The target was the bacterial RNA-binding protein KhpA.

Target sequence: MPELVRTIVQALADQPDAVAVTELDRGRMKVIQLKVSSEDLGRVIGRDGRVANAIRALLDAAPGHDRWKLEIVD

Starting nanobody, numbered sequentially along the chain: EVQLVESGGGLVQPGGSLRLSCTASGMSFGIYVIGWYRQAPGNQRELAATITSKGAAYYADSVKGRFTISRDKNTVYLQMNSLKPEDTAVYYCHLLDLPDYEYVAEYWGQGTQVTVSS

All structures and binding outcomes were predicted, and none was measured.

## Variant 1

The nanobody received p.Tyr58Leu in CDR2, with p.Leu98Gly and p.Tyr101Arg in CDR3. Tyr58 had contacted target Leu4, Leu98 had grazed target Ile8 and Leu12, and Tyr101 had met target Arg43 and the Arg47 backbone. Predicted affinity was lower, so the starting design remained the baseline. No reliable complex emerged; an arginine placed among target arginines may have been repelled.

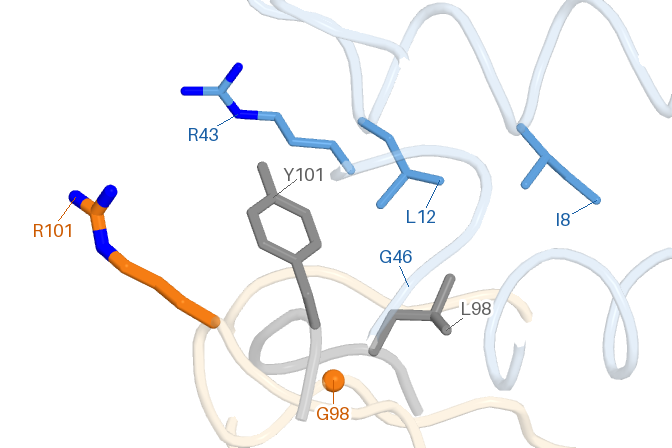
The mutations p.Tyr101Arg and p.Leu98Gly are overlaid on the earlier pose, with old side chains gray, new ones orange, and target Ile8, Leu12 and Arg43 blue. The close-ups each come from a single predicted structure, whose polar contacts are dashed; some don't hold up in repeat predictions, and the text doesn't count them.

## Variant 2

This variant combined p.Ile31Leu (CDR1) with p.Glu102Asp and p.Val104Ala (CDR3). Ile31 had touched target Ala11 and Leu12, Glu102 target Arg47 and Arg50, and Val104 target Arg50 and Val51. The computed binding call was a loss. The pose was uncertain, although alanine plausibly covered less of the target helix.

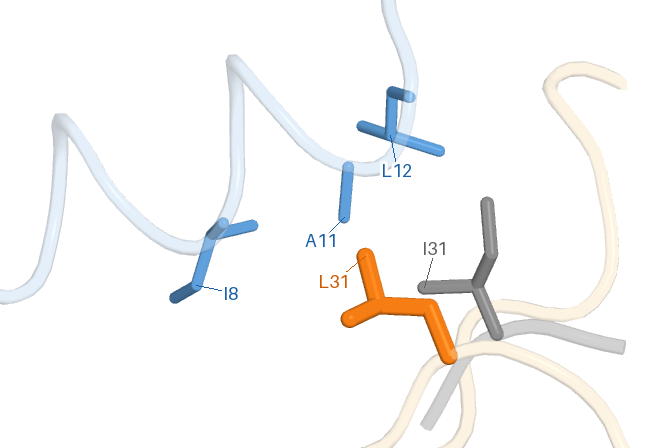
The mutation p.Ile31Leu is shown with target Ile8, Ala11 and Leu12.

## Variant 3

Next came p.Ile31Val, p.Tyr101Ala and p.Glu102Asp, at positions facing target Ala11 and Leu12, Arg43 and Arg47, and Arg47 and Arg50, respectively. The variant gave a predicted affinity gain and became the baseline. Val31 kept its partners, Ala101 retained only target Arg43, and Asp102 formed a salt bridge with target Arg47. Charge pairing may have helped, but Asp102 had not rescued variant 2.

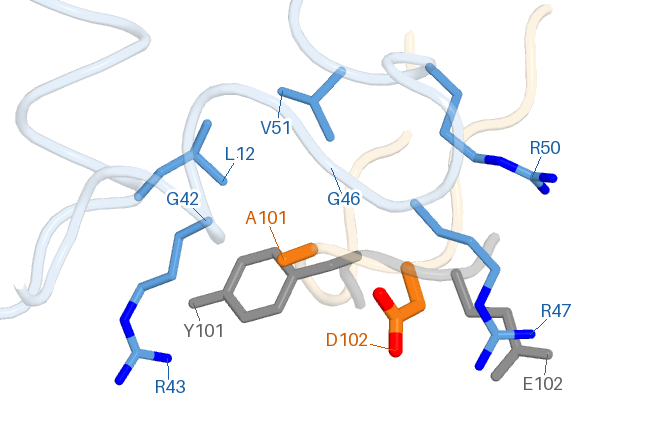
The mutations p.Tyr101Ala and p.Glu102Asp appear with target Arg43, Arg47 and Arg50.

## Variant 4

Here p.Thr52Val was examined alone, at a CDR2 position touching target Thr7. Modelled binding was enhanced, and the mutation was retained. Val52 also reached target Ile8, while nanobody Lys54 and Ala56 loosened their contacts. Exchanging a hydroxyl for a methyl group probably suited this nonpolar helix face.

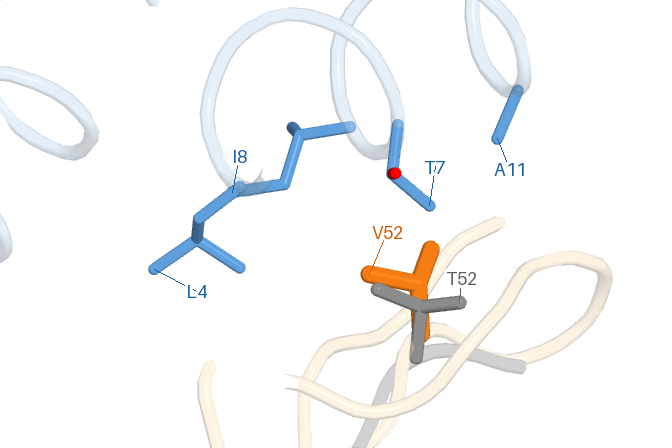
The mutation p.Thr52Val is shown with target Thr7 and Ile8.

## Variant 5

The reversion p.Val52Thr accompanied p.Leu98Phe and p.Ala101Trp. In the baseline, Val52 contacted target Thr7 and Ile8, Leu98 target Leu12, and Ala101 the target Arg47 backbone. Predicted affinity fell. Phe98 added target Val51 and Trp101 met target Gly42 and Arg43, but Thr52 lost target Ile8, probably undoing the preceding gain.

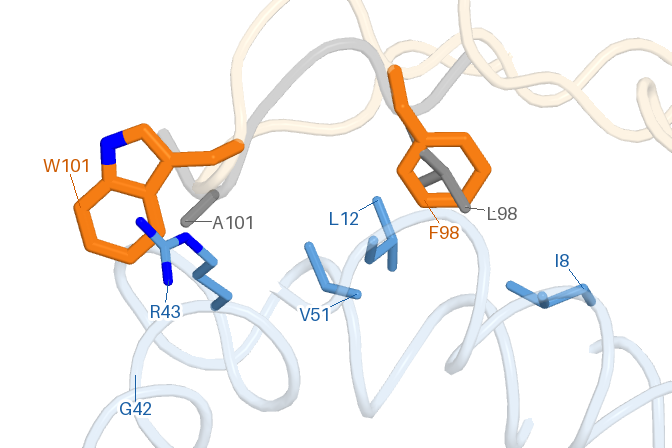
The mutations p.Ala101Trp and p.Leu98Phe appear near target Arg43 and Leu12, with the old binder overlaid on the new pose.

## Variant 6

The mutations p.Val33Phe (CDR1), p.Tyr58Trp and p.Asp102Trp replaced residues contacting target Ile8, Met1 and Leu4, and Arg47 and Arg50, respectively. The prediction was a large loss. No dependable pose was found, perhaps because the larger rings crowded the interface.

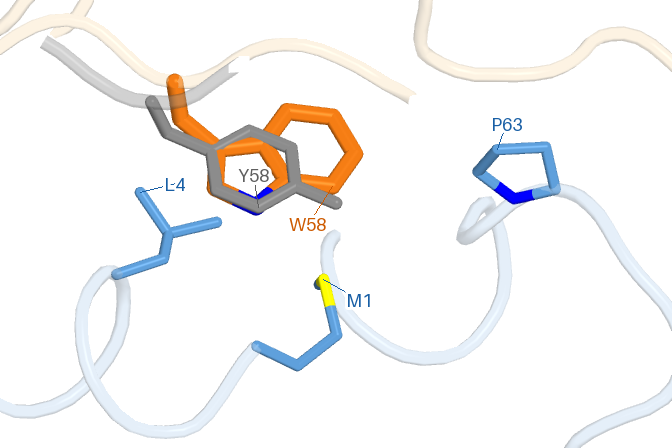
The mutation p.Tyr58Trp is shown with target Met1 and Leu4.

## Variant 7

This variant carried p.Val52Ile, p.Tyr58Arg and p.Tyr103Arg. Val52 had contacted target Thr7 and Ile8, Tyr58 target Met1 and Leu4, and Tyr103 (CDR3), marginally, target Arg50. Predicted affinity dropped steeply. Placement was unresolved, but positive charges seemed ill suited both to a nonpolar patch and to a neighboring arginine.

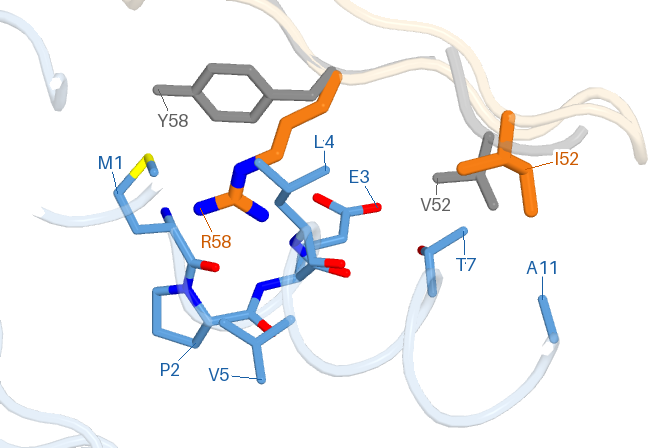
The mutations p.Tyr58Arg and p.Val52Ile are overlaid on the earlier pose near target Met1, Leu4 and Thr7.

## Variant 8

Here p.Gly55Leu (CDR2), p.Tyr58Glu and p.Asp102Thr were examined. Gly55 had grazed target Thr7, Tyr58 had covered target Met1 and Leu4, and Asp102 had engaged target Arg47 and Arg50. Modelled binding was greatly diminished. No credible complex formed; glutamate was probably a poor substitute for a ring against nonpolar residues.

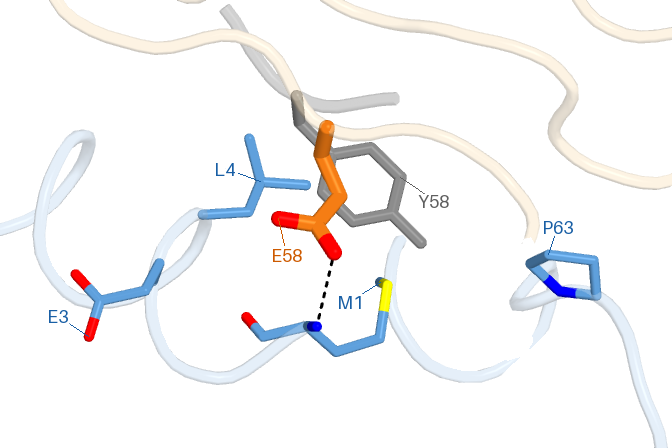
The mutation p.Tyr58Glu is shown with target Met1, Glu3 and Leu4.

## Variant 9

The pair p.Val52Thr and p.Ala101Trp returned with p.Ala57Thr (CDR2). Val52 had touched target Thr7 and Ile8, Ala101 the target Arg47 backbone, and Ala57 nothing consistently. Predicted affinity was much lower. Trp101 spread across target Arg43, Gly46 and Arg47, Thr57 stayed unengaged, and Thr52 again lost target Ile8. The contacts did not explain the size of the decline.

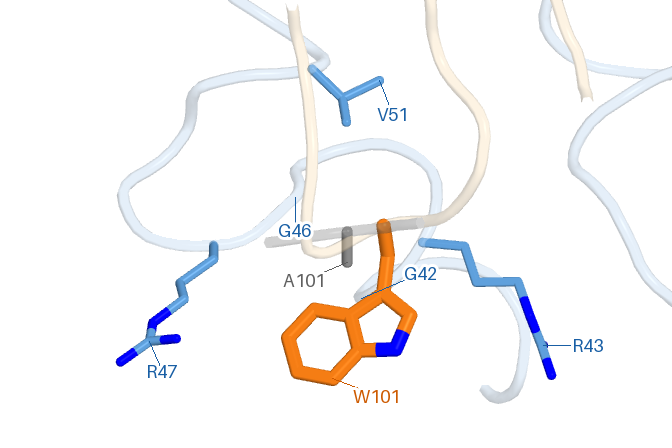
The mutation p.Ala101Trp is shown with target Arg43, Gly46 and Arg47.

## Variant 10

The mutations were p.Gly55Ser, p.Leu96Ala and p.Asp102Gly. Gly55 had lain near target Thr7, Leu96 (CDR3) against target Ala54 and Leu58, and Asp102 against target Arg47 and Arg50. The computed call was a major loss. The pose was unreliable, and truncating Leu96 may have left a hydrophobic gap.

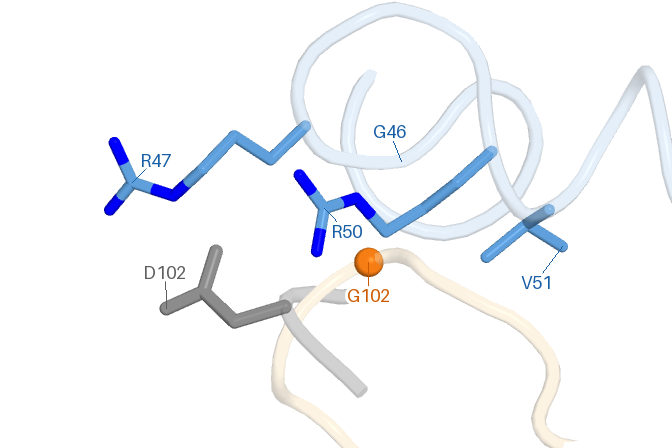
The mutation p.Asp102Gly is overlaid on the earlier pose near target Arg47 and Arg50.

## Variant 11

This variant joined p.Val31Met, p.Leu98Ile and p.Ala101Leu, where the baseline touched target Ala11 and Leu12, Leu12, and the Arg47 backbone, respectively. Predicted affinity fell sharply. Leu101 added target Arg43, but Met31 lost target Ala11 and Ile98 made no stable contact. Side-chain shape therefore seemed to matter beyond hydrophobicity.

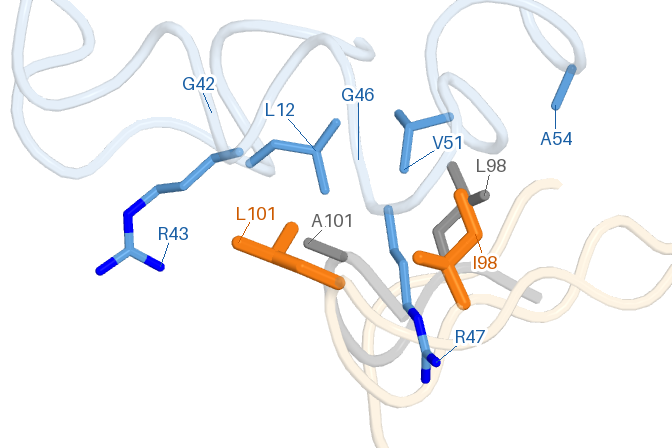
The mutations p.Ala101Leu and p.Leu98Ile appear with target Leu12, Arg43 and Arg47.

## Variant 12

Here p.Thr50Tyr and p.Ala56Gly (CDR2) were examined with p.Leu98Phe. Thr50 had contacted target Leu4, Ala56 had brushed target Thr7, and Leu98 had met target Leu12. Modelled binding was diminished. Tyr50 left target Leu4 and only grazed target Leu58, while Phe98 added target Val51. The framework gained contacts, but CDR3 lost hydrogen bonds to target Arg47 and Arg50, suggesting a shifted fit.

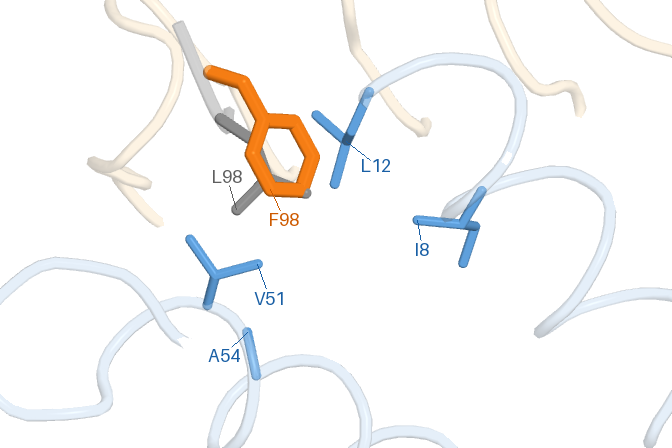
The mutation p.Leu98Phe is shown with target Leu12 and Val51.

## Variant 13

The mutations p.Val31Trp, p.Thr50Tyr and p.Ala101Glu altered residues touching target Ala11 and Leu12, Leu4, and the Arg47 backbone, respectively. Predicted affinity was far lower. No convincing pose remained; added bulk may have outweighed any attraction between Glu101 and the target arginines.

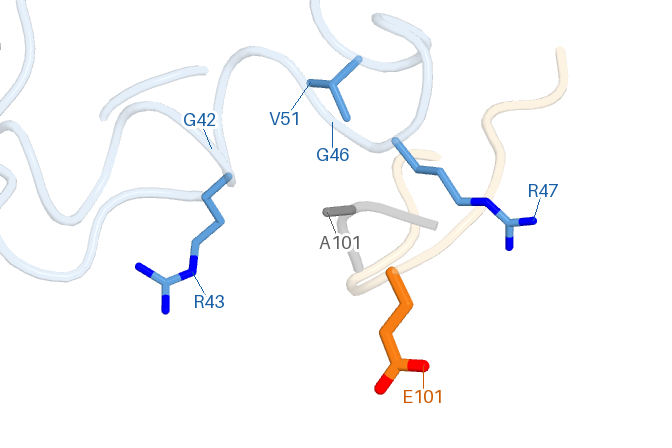
The mutation p.Ala101Glu is shown with target Arg43 and Arg47.

## Variant 14

This variant introduced p.Ala56Tyr, p.Leu98Tyr and p.Tyr103Asp. Ala56 and Tyr103 had only skimmed target Thr7 and Arg50, respectively, while Leu98 had contacted target Leu12. The computed call was a gain, establishing a new baseline. Tyr56 covered target Glu3, Leu4 and Thr7, Tyr98 kept target Leu12, and Asp103 formed a salt bridge with target Arg50. The backbone bond to target Arg47 passed from Ala101 to Asp102. Strengthening marginal contacts probably helped, although no mutation was isolated.

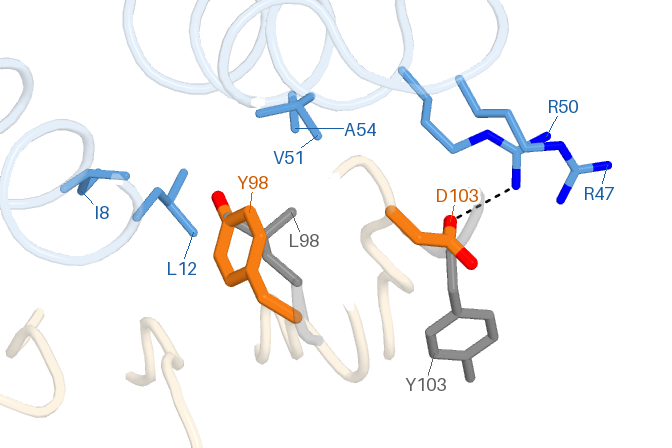
The mutations p.Leu98Tyr and p.Tyr103Asp appear with target Leu12 and Arg50.

## Variant 15

Next, p.Val33Pro, p.Tyr56Val and p.Tyr98Leu replaced residues contacting target Ile8, the Glu3–Leu4–Thr7 patch, and Leu12, respectively. A large affinity loss was predicted. Pro33 added target Leu58, but Val56 retained only target Leu4, Leu98 made merely glancing contacts, and Val31 lost target Leu12. Reduced coverage of this helix was the likely cost.

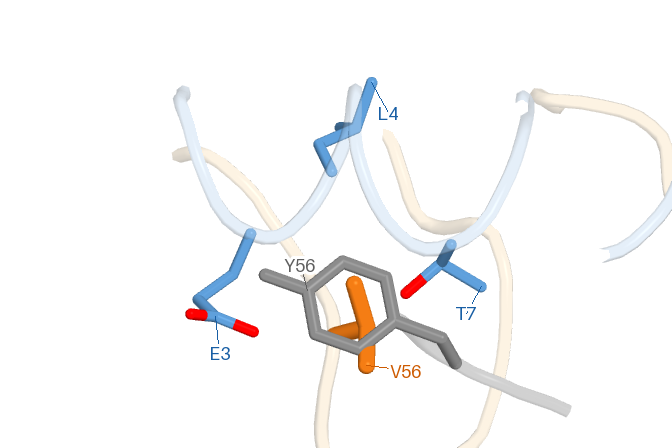
The mutation p.Tyr56Val is shown with target Glu3, Leu4 and Thr7.

## Variant 16

Here p.Val33Phe, p.Tyr58Gln and p.Leu96His were examined, at positions touching target Ile8, Met1 and Leu4, and Ala54 and Leu58, respectively. Modelled binding was strongly diminished. The complex could not be placed reliably, possibly because polar side chains now faced hydrophobic surfaces.

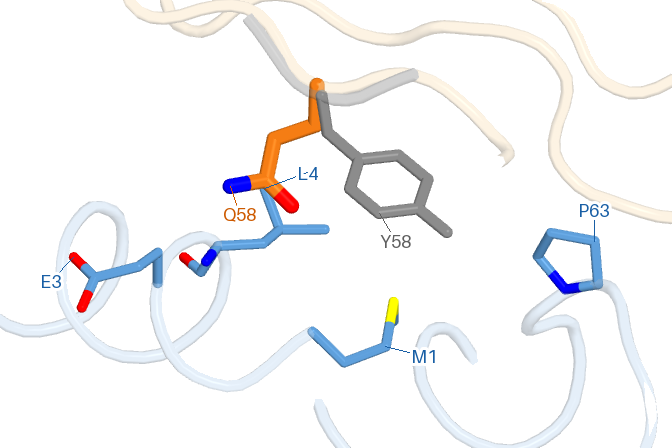
The mutation p.Tyr58Gln is overlaid on the earlier pose near target Met1 and Leu4.

## Variant 17

This variant combined p.Val52Ile, p.Tyr56Val and p.Val104His. Val52 now touched target Thr7, Tyr56 target Glu3, Leu4 and Thr7, and Val104 target Arg50 and Val51. Predicted affinity was much lower. The pose was indeterminate; losing the Tyr56 ring or crowding position 104 could have been responsible.

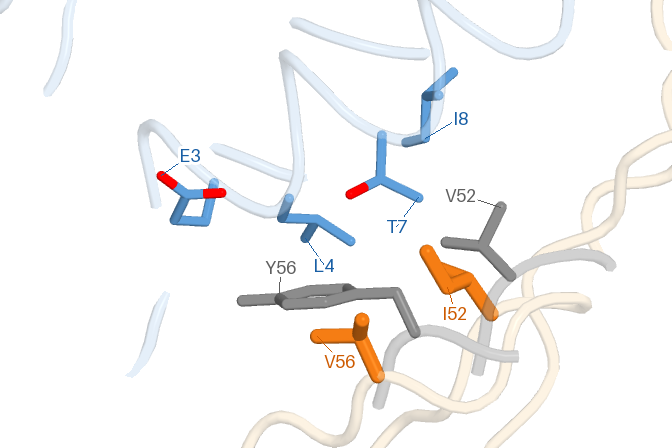
The mutations p.Tyr56Val and p.Val52Ile appear with target Glu3, Leu4, Thr7 and Ile8.

## Variant 18

The mutation p.Val52Ile accompanied p.Leu96Ile and p.Asp103Asn. Val52 had met target Thr7, Leu96 target Ala54 and Leu58, and Asp103 had paired with target Arg50. The computed call was a severe loss. No trustworthy pose emerged. Asparagine could not sustain a salt bridge, and isoleucine may have fitted position 96 poorly.

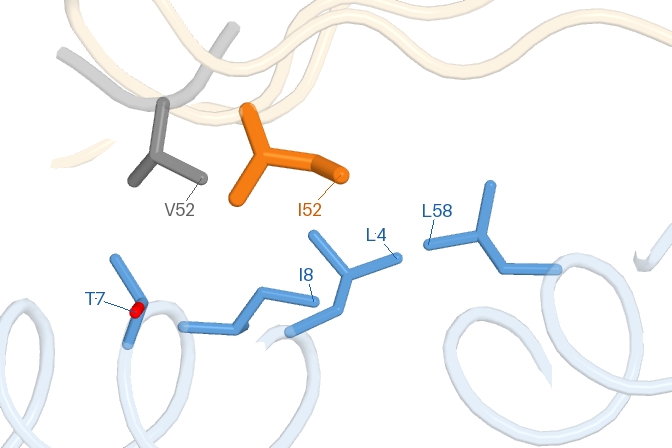
The mutation p.Val52Ile is shown with target Leu4, Thr7 and Ile8.

## Variant 19

Here p.Val52Ile joined p.Tyr98Phe and p.Asp102Gly, at residues contacting target Thr7, Leu12 and the Arg47 backbone, respectively. The variant gave a predicted affinity gain and was retained. Ile52 spanned target Leu4, Thr7 and Ile8, Phe98 kept target Leu12, and Gly102 preserved the backbone bond, which needed no side chain. Fuller hydrophobic packing probably helped, and the earlier losses involving Ile52 or Gly102 may have reflected their accompanying mutations.

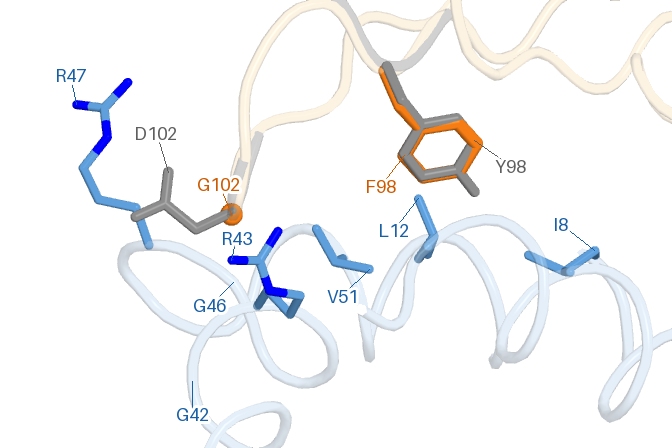
The mutations p.Asp102Gly and p.Tyr98Phe appear with target Arg47 and Leu12.

## Requirements of the interface

Variant 19 was the best design, with a confidently modelled interface and far better predicted binding than the start. It carried p.Ile31Val, p.Thr52Ile, p.Ala56Tyr, p.Leu98Phe, p.Tyr101Ala, p.Glu102Gly and p.Tyr103Asp.

Final sequence: EVQLVESGGGLVQPGGSLRLSCTASGMSFGVYVIGWYRQAPGNQRELAATIISKGYAYYADSVKGRFTISRDKNTVYLQMNSLKPEDTAVYYCHLLDFPDAGDVAEYWGQGTQVTVSS

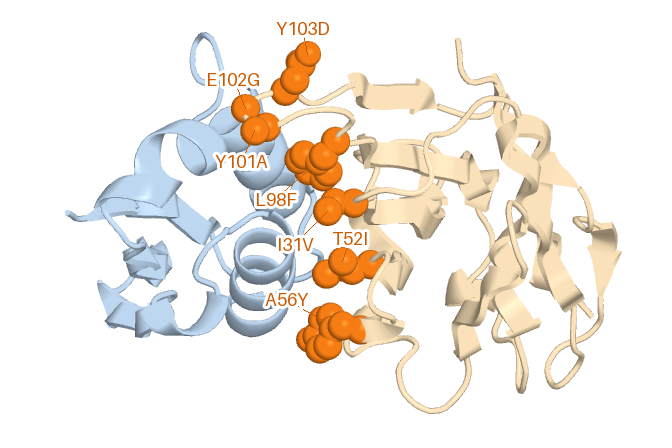
The final complex is shown with the target pale blue, the binder pale orange, and side chains differing from the start as orange spheres.

The predictions favored hydrophobic coverage of the target's N-terminus and first helix, from Met1 to Leu12. The nanobody supplied this through compact Val31, Val33 and Thr50, aliphatic Ile52, and aromatic Tyr56, Tyr58 and Phe98. Leu96 and Val104 covered target Val51, Ala54 and Leu58, while the unmutated framework met target Ala61 and Pro63. Near the target arginines, the models favored small residues at 101 and 102, a backbone bond to Arg47, and acidic Asp103, which ultimately bridged both Arg47 and Arg50.

The predictions disfavored added positive charge near those arginines, bulky residues at nanobody positions 31, 33, 50 and 101, and replacement of Tyr56, Tyr58, Leu96 or Val104. Only the preference for valine over threonine at position 52 was tested alone; the rest was inferred from combined mutations.